Designing a minibinder against glucose 1-dehydrogenase

How can a small helical protein cover a site that mixes aromatic and aliphatic side chains with exposed backbone and acidic groups? It must shield the oily surfaces from water without leaving polar groups short of partners. That is the problem this site on a bacterial glucose 1-dehydrogenase poses to a 65-residue minibinder.

Target sequence: MKDFEDKVALVTGGASGIGAATAKLLARRGARVVLADMNAEKLSVVKAEIEAEGGMATIAVCNVTRDEDIAAAVTTAVETYGKLDYGVNNAGITGPIGPLVDYDLEAARSIVNIDLMAVISCMKEELKVMVPAGCGAIVNTSSIWGLTAGANFVAYTAAKHGVSGATKAAALEVAEQGIRINAIAPGFTYTPMISDQGLSIQKDSEAYKAGAANHPMNRWGEPEDMAQGIAWLLSDAASFTTGTILSIDGGFVAR

Starting binder: MKQLSQYEKYPEEIKNLLNELVDLQNSDEPLDIPKAKELLDQIIDHDDEVDPSDIGDILFWLSQQ

Here is the predicted structure of the unmutated complex.
């Protein structure tokens, strides 16, 4: 199915995990993708994988804490592919673990800058193109901690609640302009870092089972689970959906 | 090594494993993946003595997005 034929998407955090899975899925469905991340080497791998399947992608080496890098990534989409239809604002970090009473506030500020302010900056730059065009769709990556809370994750939780809130506010501003803005809230995700590119945690291991038990569905999410939700929210099948925070979490926040 | 207050309840061996893994996670250096796996495996061997929420926090962090 090529329902994204002639669409241009920007994906931040595109070098790994959910971002890479999303970029590959969109390209497989016909989109031309700008892959934005700090890791140029991993970006080249994802680009090559897309191209090996007959897809189209280009790279924007981008530090999302720098507004000029974000603006340049949007410019790359317009200059390379002629427009910008989709923004997937997925770059983020979890930051250090620890109780609030002992928490390093410089680390907290960094998390807020990366996970929240960068998403606001990305939406701003994407809307500079989408508003004059009268069309577009944006998906921001929130978290289960953007809907509920995790002890020892105070700054991450605050930043992701901020993403959920900013998604709603931005969606309301542009709703009559043909633009939709939504977010996903992933649960624990079985990324390459957990599996074959890092810790080698096997699905039959006690470590996997411990993480899986946090979810009523008794498994981790896969990057593809998140990519499918993002693709739906970007697509015309979601034409009456804006301002929502879609949990993709195996039932985590429903209880 | 910075010792987190929520780990003070554990015996010294378990506390040291948890604090050492958190030090790796909280470092400005790239994650030492072989060391993180070694520590995680040892923590999981003590799972009947470790609060599931402390294990969950570590696993959530490790599941980088």
């Amino acid at each position: 199915m090529k329902d994204f034929e002639d669409k241009v998407a920007l994906v931040t955090g595109g070098a790994s995990g959910i971002g890479a899975a999303t970029a590959k899925l969109l390209a497989r469905r016909g989109a031309r993708v700008v892959l934005a991340d700090m890791n140029a080497e991993k970006l080249s791998v994802v680009k090559a994988e897309i191209e090996a399947e007959g897809g189209m992608a280009t790279i924007a080496v981008c530090n999302v804490t720098r507004d000029e890098d974000i603006a340049a990534a949007v410019t790359t989409a317009v200059e390379t592919y002629g427009k910008l239809d989709y923004g997937v604002n997925n770059a983020g970090i979890t930051g250090p673990i620890g109780p609030l009473v002992d928490y390093d506030l410089e680390a907290a500020r960094s998390i807020v800058n990366i996970d929240l302010m960068a998403v606001i900056s990305c939406m701003k730059e994407e809307l500079k193109v989408m508003v004059p065009a009268g069309c577009g769709a944006i998906v921001n990556t929130s978290s289960i901690w953007g809907l509920t809370a995790g002890a020892n994750f105070v700054a991450y939780t605050a930043a992701k609640h901020g993403v959920s809130g900013a998604t709603k506010a931005a969606a309301l501003e542009v709703a009559e302009q043909g633009i939709r803005i939504n977010a996903i809230a992933p649960g624990f995700t079985y990324t390459p870092m957990i599996s074959d590119q890092g810790l080698s945690i096997q699905k039959d291991s006690e470590a996997y089972k411990a993480g899986a038990a946090n979810h009523p569905m008794n498994r981790w999410g896969e990057p593809e689970d998140m990519a499918q939700g993002i693709a739906w929210l970007l697509s015309d099948a979601a034409s009456f959906t804006t301002g929502t925070i879609l949990s993709i979490d195996g039932g985590f926040v429903a209880r | 090594m910075k010792q987190l207050s929520q780990y003070e309840k554990y015996p010294e061996e378990i506390k040291n494993l948890l604090n050492e893994l958190v030090d790796l996670q909280n470092s400005d250096e790239p994650l030492d993946i072989p060391k993180a796996k070694e520590l995680l495996d040892q923590i999981i061997d003590h799972d009947d003595e470790v609060d599931p929420s402390d294990i969950g926090d570590i696993l959530f962090w490790l599941s980088q997005q």

All structures and outcomes here are computed predictions, untested by experiment. Each step makes substitutions in the incumbent, the best binder so far, and is judged against it.

1. Rank W61Y with S63H and Q64A against the incumbent: which is predicted to bind more strongly? Result: The incumbent, by far. In binder helix 3, W61 lies against target T94 and I97 and hydrogen-bonds to the backbone of target G95. Binder S63 meets target I194 and W220, while binder Q64 has no steady partner. The variant cannot be placed reliably. Tyrosine may miss the hydrogen bond, or histidine may crowd the space serine occupies.

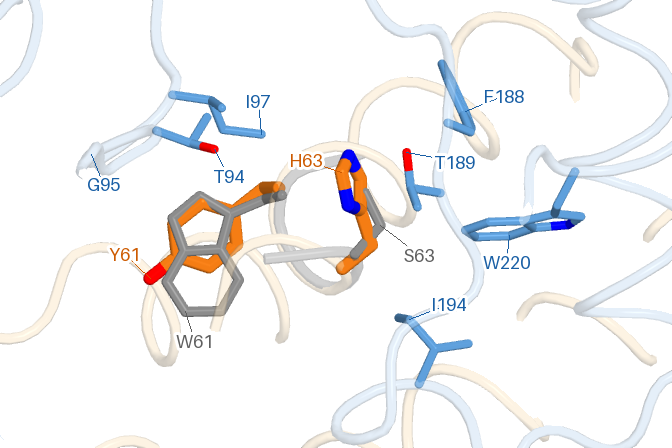
S63H and W61Y near target G95, I97, I194 and W220, with old side chains gray, new ones orange and target residues blue. Throughout, dashed lines are the polar contacts of just the one model drawn; the text goes by what most predictions agree on, which may be fewer bonds.

2. Should I44F with P52K be considered a gain-of-binding variant? Result: No, predicted binding is about the same, and the incumbent stays. In binder helix 2, F44 keeps isoleucine's contacts with target E206 and A207 and also reaches target A210. Binder position 52 makes no steady contact either way. There seems to be room for a ring at 44, without evident reward.

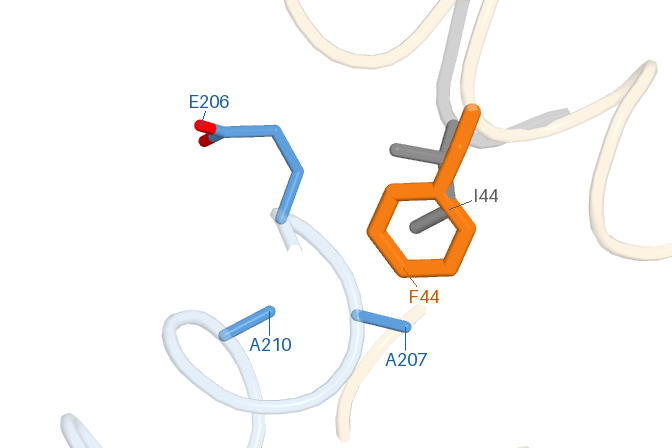
I44F beside target E206, A207 and A210.

3. In which direction do K37W and F60L shift predicted affinity? Result: Steeply downward. Binder K37, in helix 2, rests on target L199. Binder F60, in helix 3, sits in a largely aromatic pocket formed by target T94, W145, F153, Y156 and F188. The variant has no dependable binding position. Leucine plausibly fills this pocket less well than a flat ring, though K37W may share the blame.

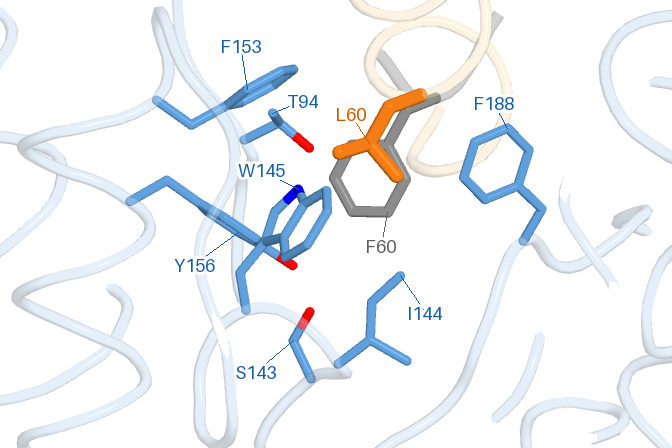
F60L among target W145, F153, Y156 and F188.

4. Briefly: I44V, F60N and L62R, and binding? Result: They are predicted to impair it severely. Binder I44 loses some bulk beside target E206 and A207, F60 becomes a polar amide, and binder L62, which covers target L199, becomes charged. No trustworthy arrangement emerges. Each substitution removes hydrophobic surface, a likely cost that cannot be divided among them.

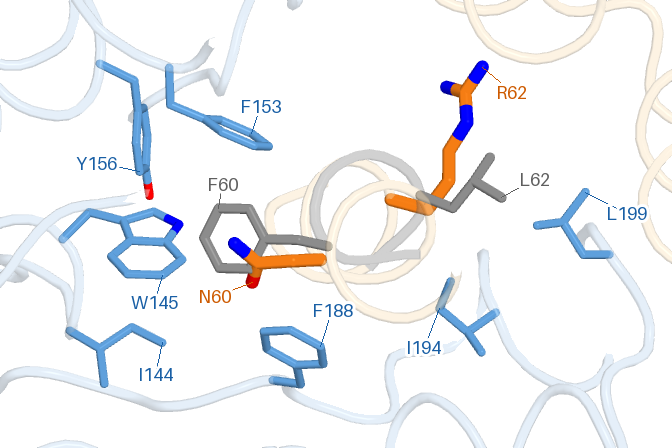
F60N and L62R with target W145, F153, F188 and L199.

5. True or false: the Q6R and I33T variant would outperform the incumbent? Result: False, the two are predicted to tie, and neither substitution is kept. In helix 2, binder I33 touches target M193, G198 and L199, whereas threonine retains only G198. In the binder's opening loop, R6 settles against target N152, which glutamine only grazes. Small gains and losses may cancel.

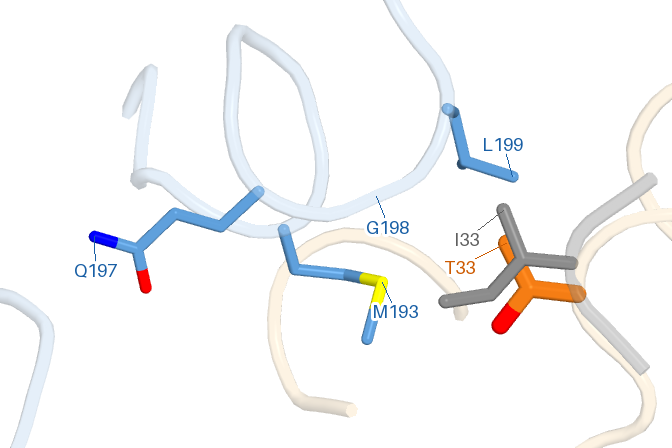
I33T beside target M193, G198 and L199.

6. Up, down or flat: binding after I44T and F60V? Result: Far down, in the prediction. The contacts of binder I44 with target E206 and A207, and of binder F60 with the pocket, give way to an uncertain placement. Valine is hydrophobic but short, which suggests that the pocket needs size and shape as well as oiliness. The threonine may also contribute.

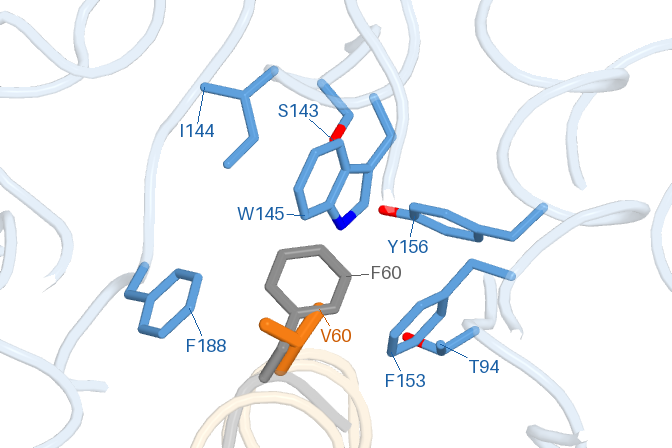
F60V among target I144, W145, F153 and F188.

7. Which is expected to bind more strongly, the incumbent or the variant with L40A, F60Y and Q65K? Result: The incumbent. Binder L40 only brushes target I201 and A207, as binder Q65 does target S16. Tyrosine keeps the ring at 60 but adds a hydroxyl that may be costly to bury. With no reliable placement for the variant, that explanation remains tentative.

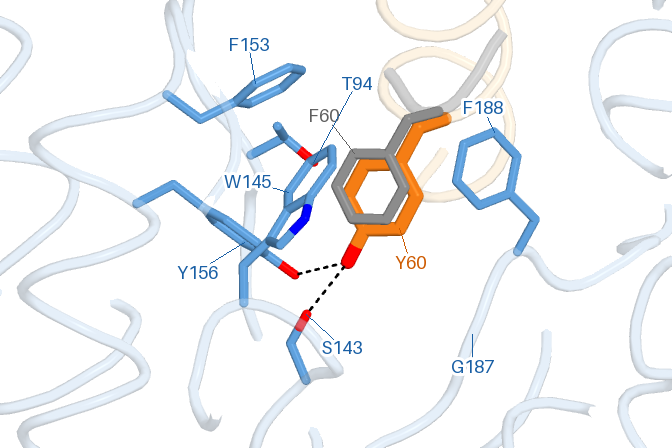
F60Y among target S143, W145, Y156 and F188.

8. Do K2F and F60D make a gain-of-binding variant? Result: No, the computed loss is large. Binder K2, in the opening loop, hydrogen-bonds to the backbone of target D102, which a phenylalanine side chain cannot do. Aspartate at 60 offers a small, charged group to an aromatic pocket, probably the greater mismatch. The new contacts are too uncertain to describe.

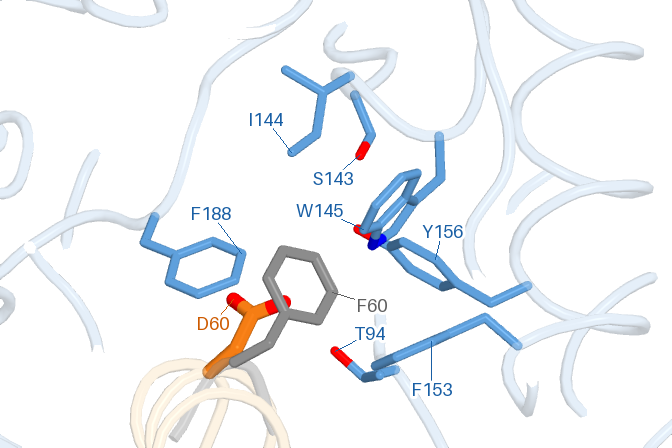
F60D among target W145, F153, Y156 and F188.

9. In which direction do K35R and D47K shift predicted affinity? Result: Sharply upward, and this variant becomes the incumbent. In helix 2, binder D47 holds a negative charge close to target E206, whereas K47 lies against that glutamate. Relief of repulsion is the likeliest explanation, since binder position 35 has no steady contact before or after, though neither substitution is tested alone. Binder L31 and L40 also gain contacts with target M193 and I201, respectively.

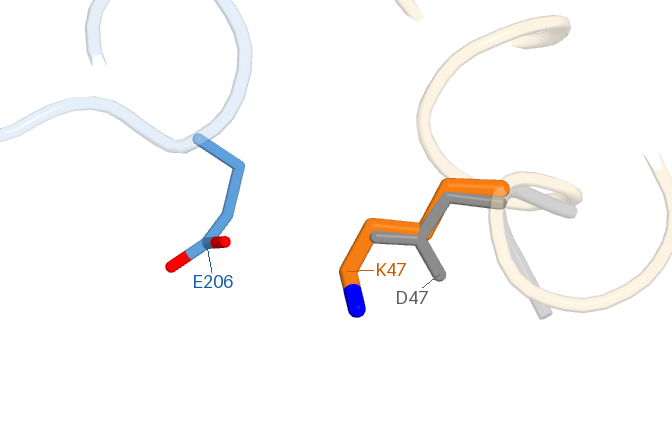
D47K beside target E206.

10. Briefly: what do K37W and W61N do to binding? Result: They greatly impair it in the model. Binder W37 keeps lysine's contact with target L199 and adds a hydrogen bond to its backbone. Binder N61 retains tryptophan's partners, target T94, G95 and I97, so these contacts do not explain the drop. Asparagine may simply bury too little surface. Elsewhere, binder Q25 loses hold of target P96 and I97.

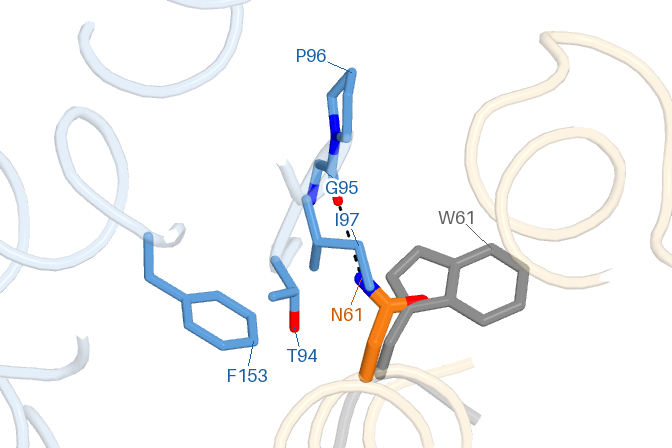
W61N beside target T94, G95 and I97.

11. True or false: S5A with D57F would outperform the incumbent? Result: False, it is predicted to fall far short. Alanine loses the hydrogen bonds from binder S5 to target D102. In helix 3, binder D57 touches target I97 and F153 and hydrogen-bonds to target N152, while phenylalanine meets only target W145 and F153. The added aromatic packing apparently cannot repay the lost polar interactions.

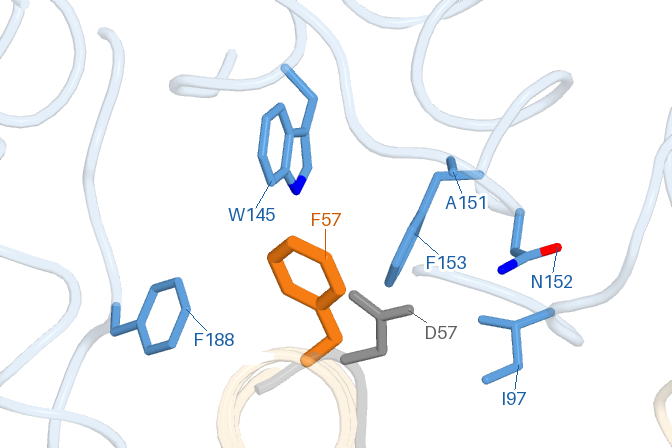
D57F near target I97, W145, N152 and F153.

12. Up, down or flat: predicted binding after D57Y and Q65L? Result: Down, by a wide margin. Binder Y57 spreads over target W145, G150, A151 and F153, but the hydrogen bond to target N152 again disappears. Binder position 65 touches target M193 either way. Binder F60 loses target T94, and binder W61 its bond to target G95, suggesting that the bulky ring disturbs its neighbours.

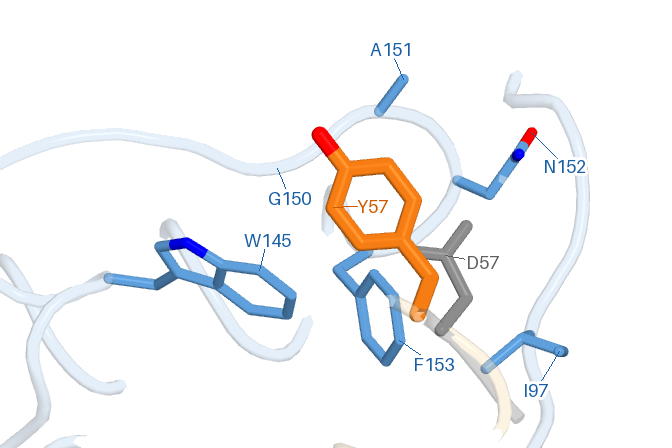
D57Y near target W145, G150, A151, N152 and F153.

13. Rank I44T with K47R and L59F against the incumbent: which binds more strongly? Result: The prediction heavily favors the incumbent. Binder T44 keeps the same partners, and R47 adds a salt bridge to target E206. In helix 3, binder F59 keeps leucine's contacts with target A210 and W220 and adds target F188, A207 and G211. These local gains leave the loss unexplained. The larger ring may shift the binder, since the distant binder S5 loses a hydrogen bond to target D102.

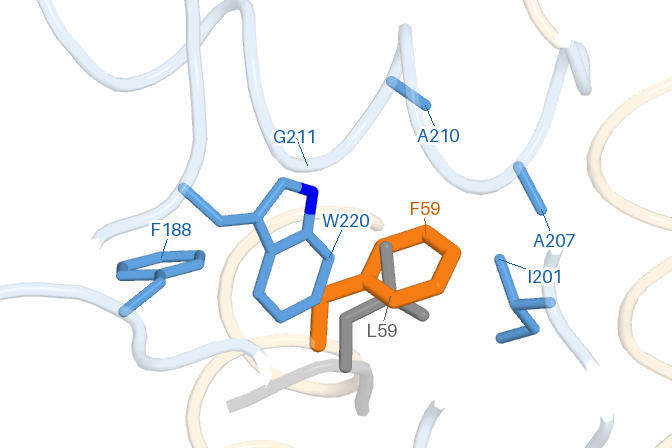
L59F among target F188, A210, G211 and W220.

14. Should L4Y with S5T and V50I be considered a gain-of-binding variant? Result: Yes, it gains predicted binding and becomes the incumbent. All lie in binder loops. Y4 gives up leucine's contact with target G98 and only skims target I97. Binder T5 keeps a side-chain hydrogen bond to target D102, and binder position 50 still has no steady partner. Binder N26 replaces Q25 against target P96 and I97, and binder L59 gains target F188. The contacts single out no cause.

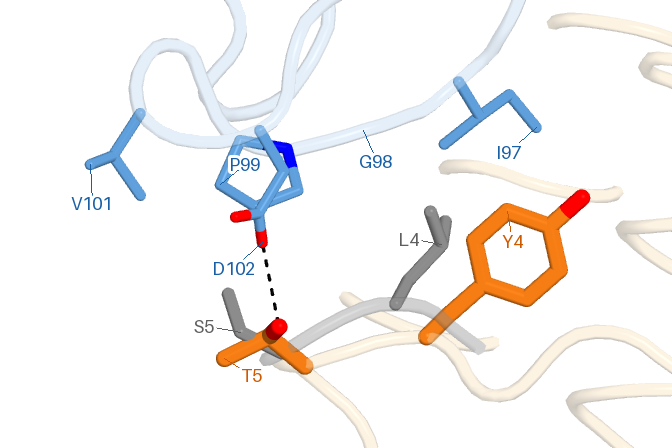
S5T and L4Y near target I97, G98 and D102.

15. In which direction do T5S and G56F shift affinity? Result: Neither; it is expected to stay about level, so the incumbent remains. Binder S5 hydrogen-bonds to target D102 as threonine does. In helix 3, binder G56 scarcely reaches target F188, whereas phenylalanine engages target W145, F188, N214 and F252. However, binder L59 loses target F188 and W220, and binder F60 loses target T94, so new packing may merely replace old.

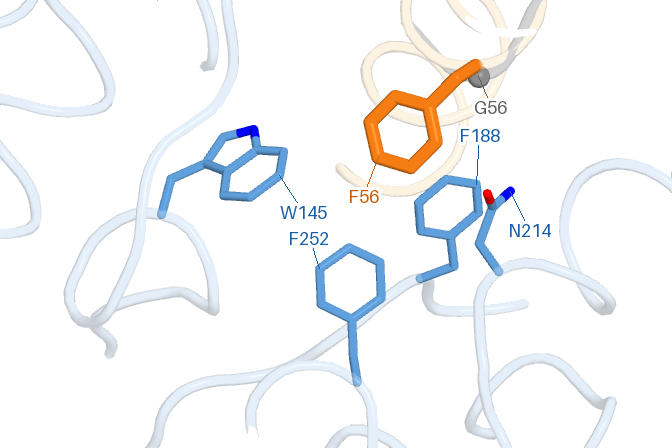
G56F among target W145, F188, N214 and F252.

16. Briefly: L31Q and K47R, and binding? Result: They are predicted to weaken it greatly. The binder's loop residue L31 rests on target M193, and glutamine loses that contact. Binder I33 also parts from target L199. Arginine at 47 again forms a salt bridge with target E206. Lost hydrophobic packing is a plausible cause, although a cost from arginine cannot be excluded.

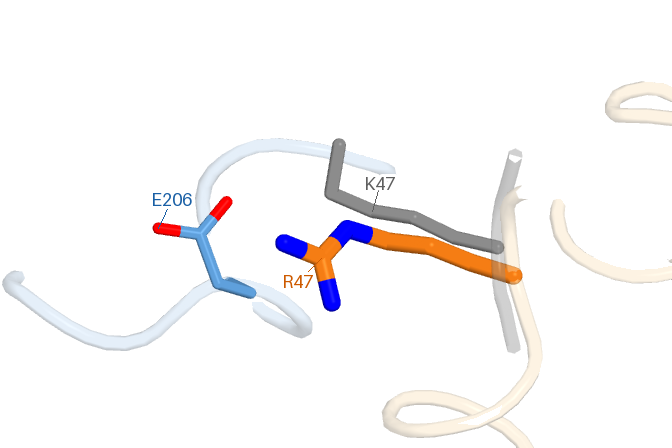
K47R beside target E206.

17. True or false: K37R, K47R and F60L together would outperform the incumbent? Result: False, they are modelled to underperform. Binder R37 adds hydrogen bonds to the backbone of target L199 and S200, and binder R47 forms its salt bridge. Binder L60 holds a defined position this time, touching target W145, F153 and F188 but losing T94, I144 and Y156. The extra polar bonds seem not to compensate for an underfilled pocket.

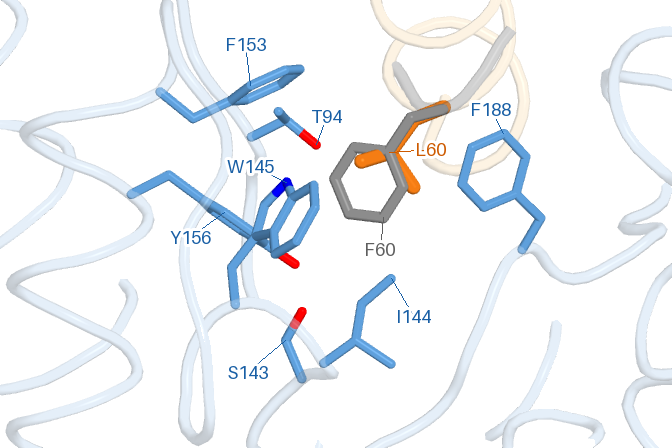
F60L among target T94, I144, W145, F153, Y156 and F188.

18. Up, down or flat: binding after L40A, L59Y and Q64I? Result: Down, with a large predicted loss. In the incumbent, L40 meets target I201, binder L59 nestles against target F188, A210 and W220, and binder Q64 makes only glancing contacts. The variant finds no convincing placement. Alanine may leave a gap, and tyrosine may be too bulky for 59, but their effects cannot be separated.

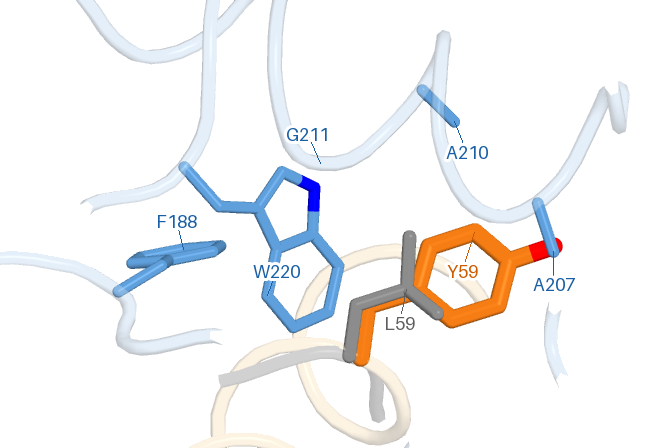
L59Y among target F188, A210 and W220.

The best design overall comes from step 14. It carries L4Y, S5T, K35R, D47K and V50I, and is predicted to bind far better than the start, with a confidently modelled interface.

Final binder: MKQYTQYEKYPEEIKNLLNELVDLQNSDEPLDIPRAKELLDQIIDHKDEIDPSDIGDILFWLSQQ

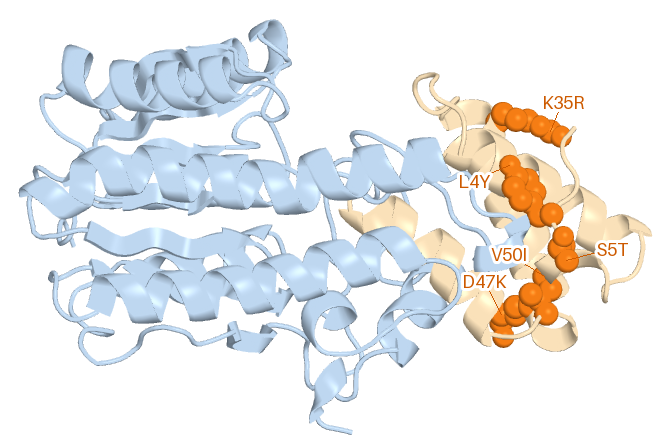
The whole final complex, with the target pale blue, the binder pale orange and side chains that differ from the start as orange spheres.

What does this target want from a binder? Because substitutions come in groups, each preference is an inference. The predictions favor an interface centred on binder helix 3: phenylalanine at 60 in the aromatic pocket, tryptophan at 61 against target T94, G95 and I97, leucine at 59 against target A210 and W220, and aspartate at 57 bonded to target N152. Around this core, they favor lysine at 47 facing target E206, leucines at 31, 40 and 62 against target M193, I201 and L199, and serine or threonine at 5 for target D102.

They disfavor a negative charge at binder position 47, smaller or more polar residues at 60 and 61, and aromatic rings at 57 and 59. Arginine at 47 appears only in losing variants despite its salt bridge, and phenylalanine at 44 or 56 is tolerated without evident gain. Added contacts seem worth little when they displace those already in place.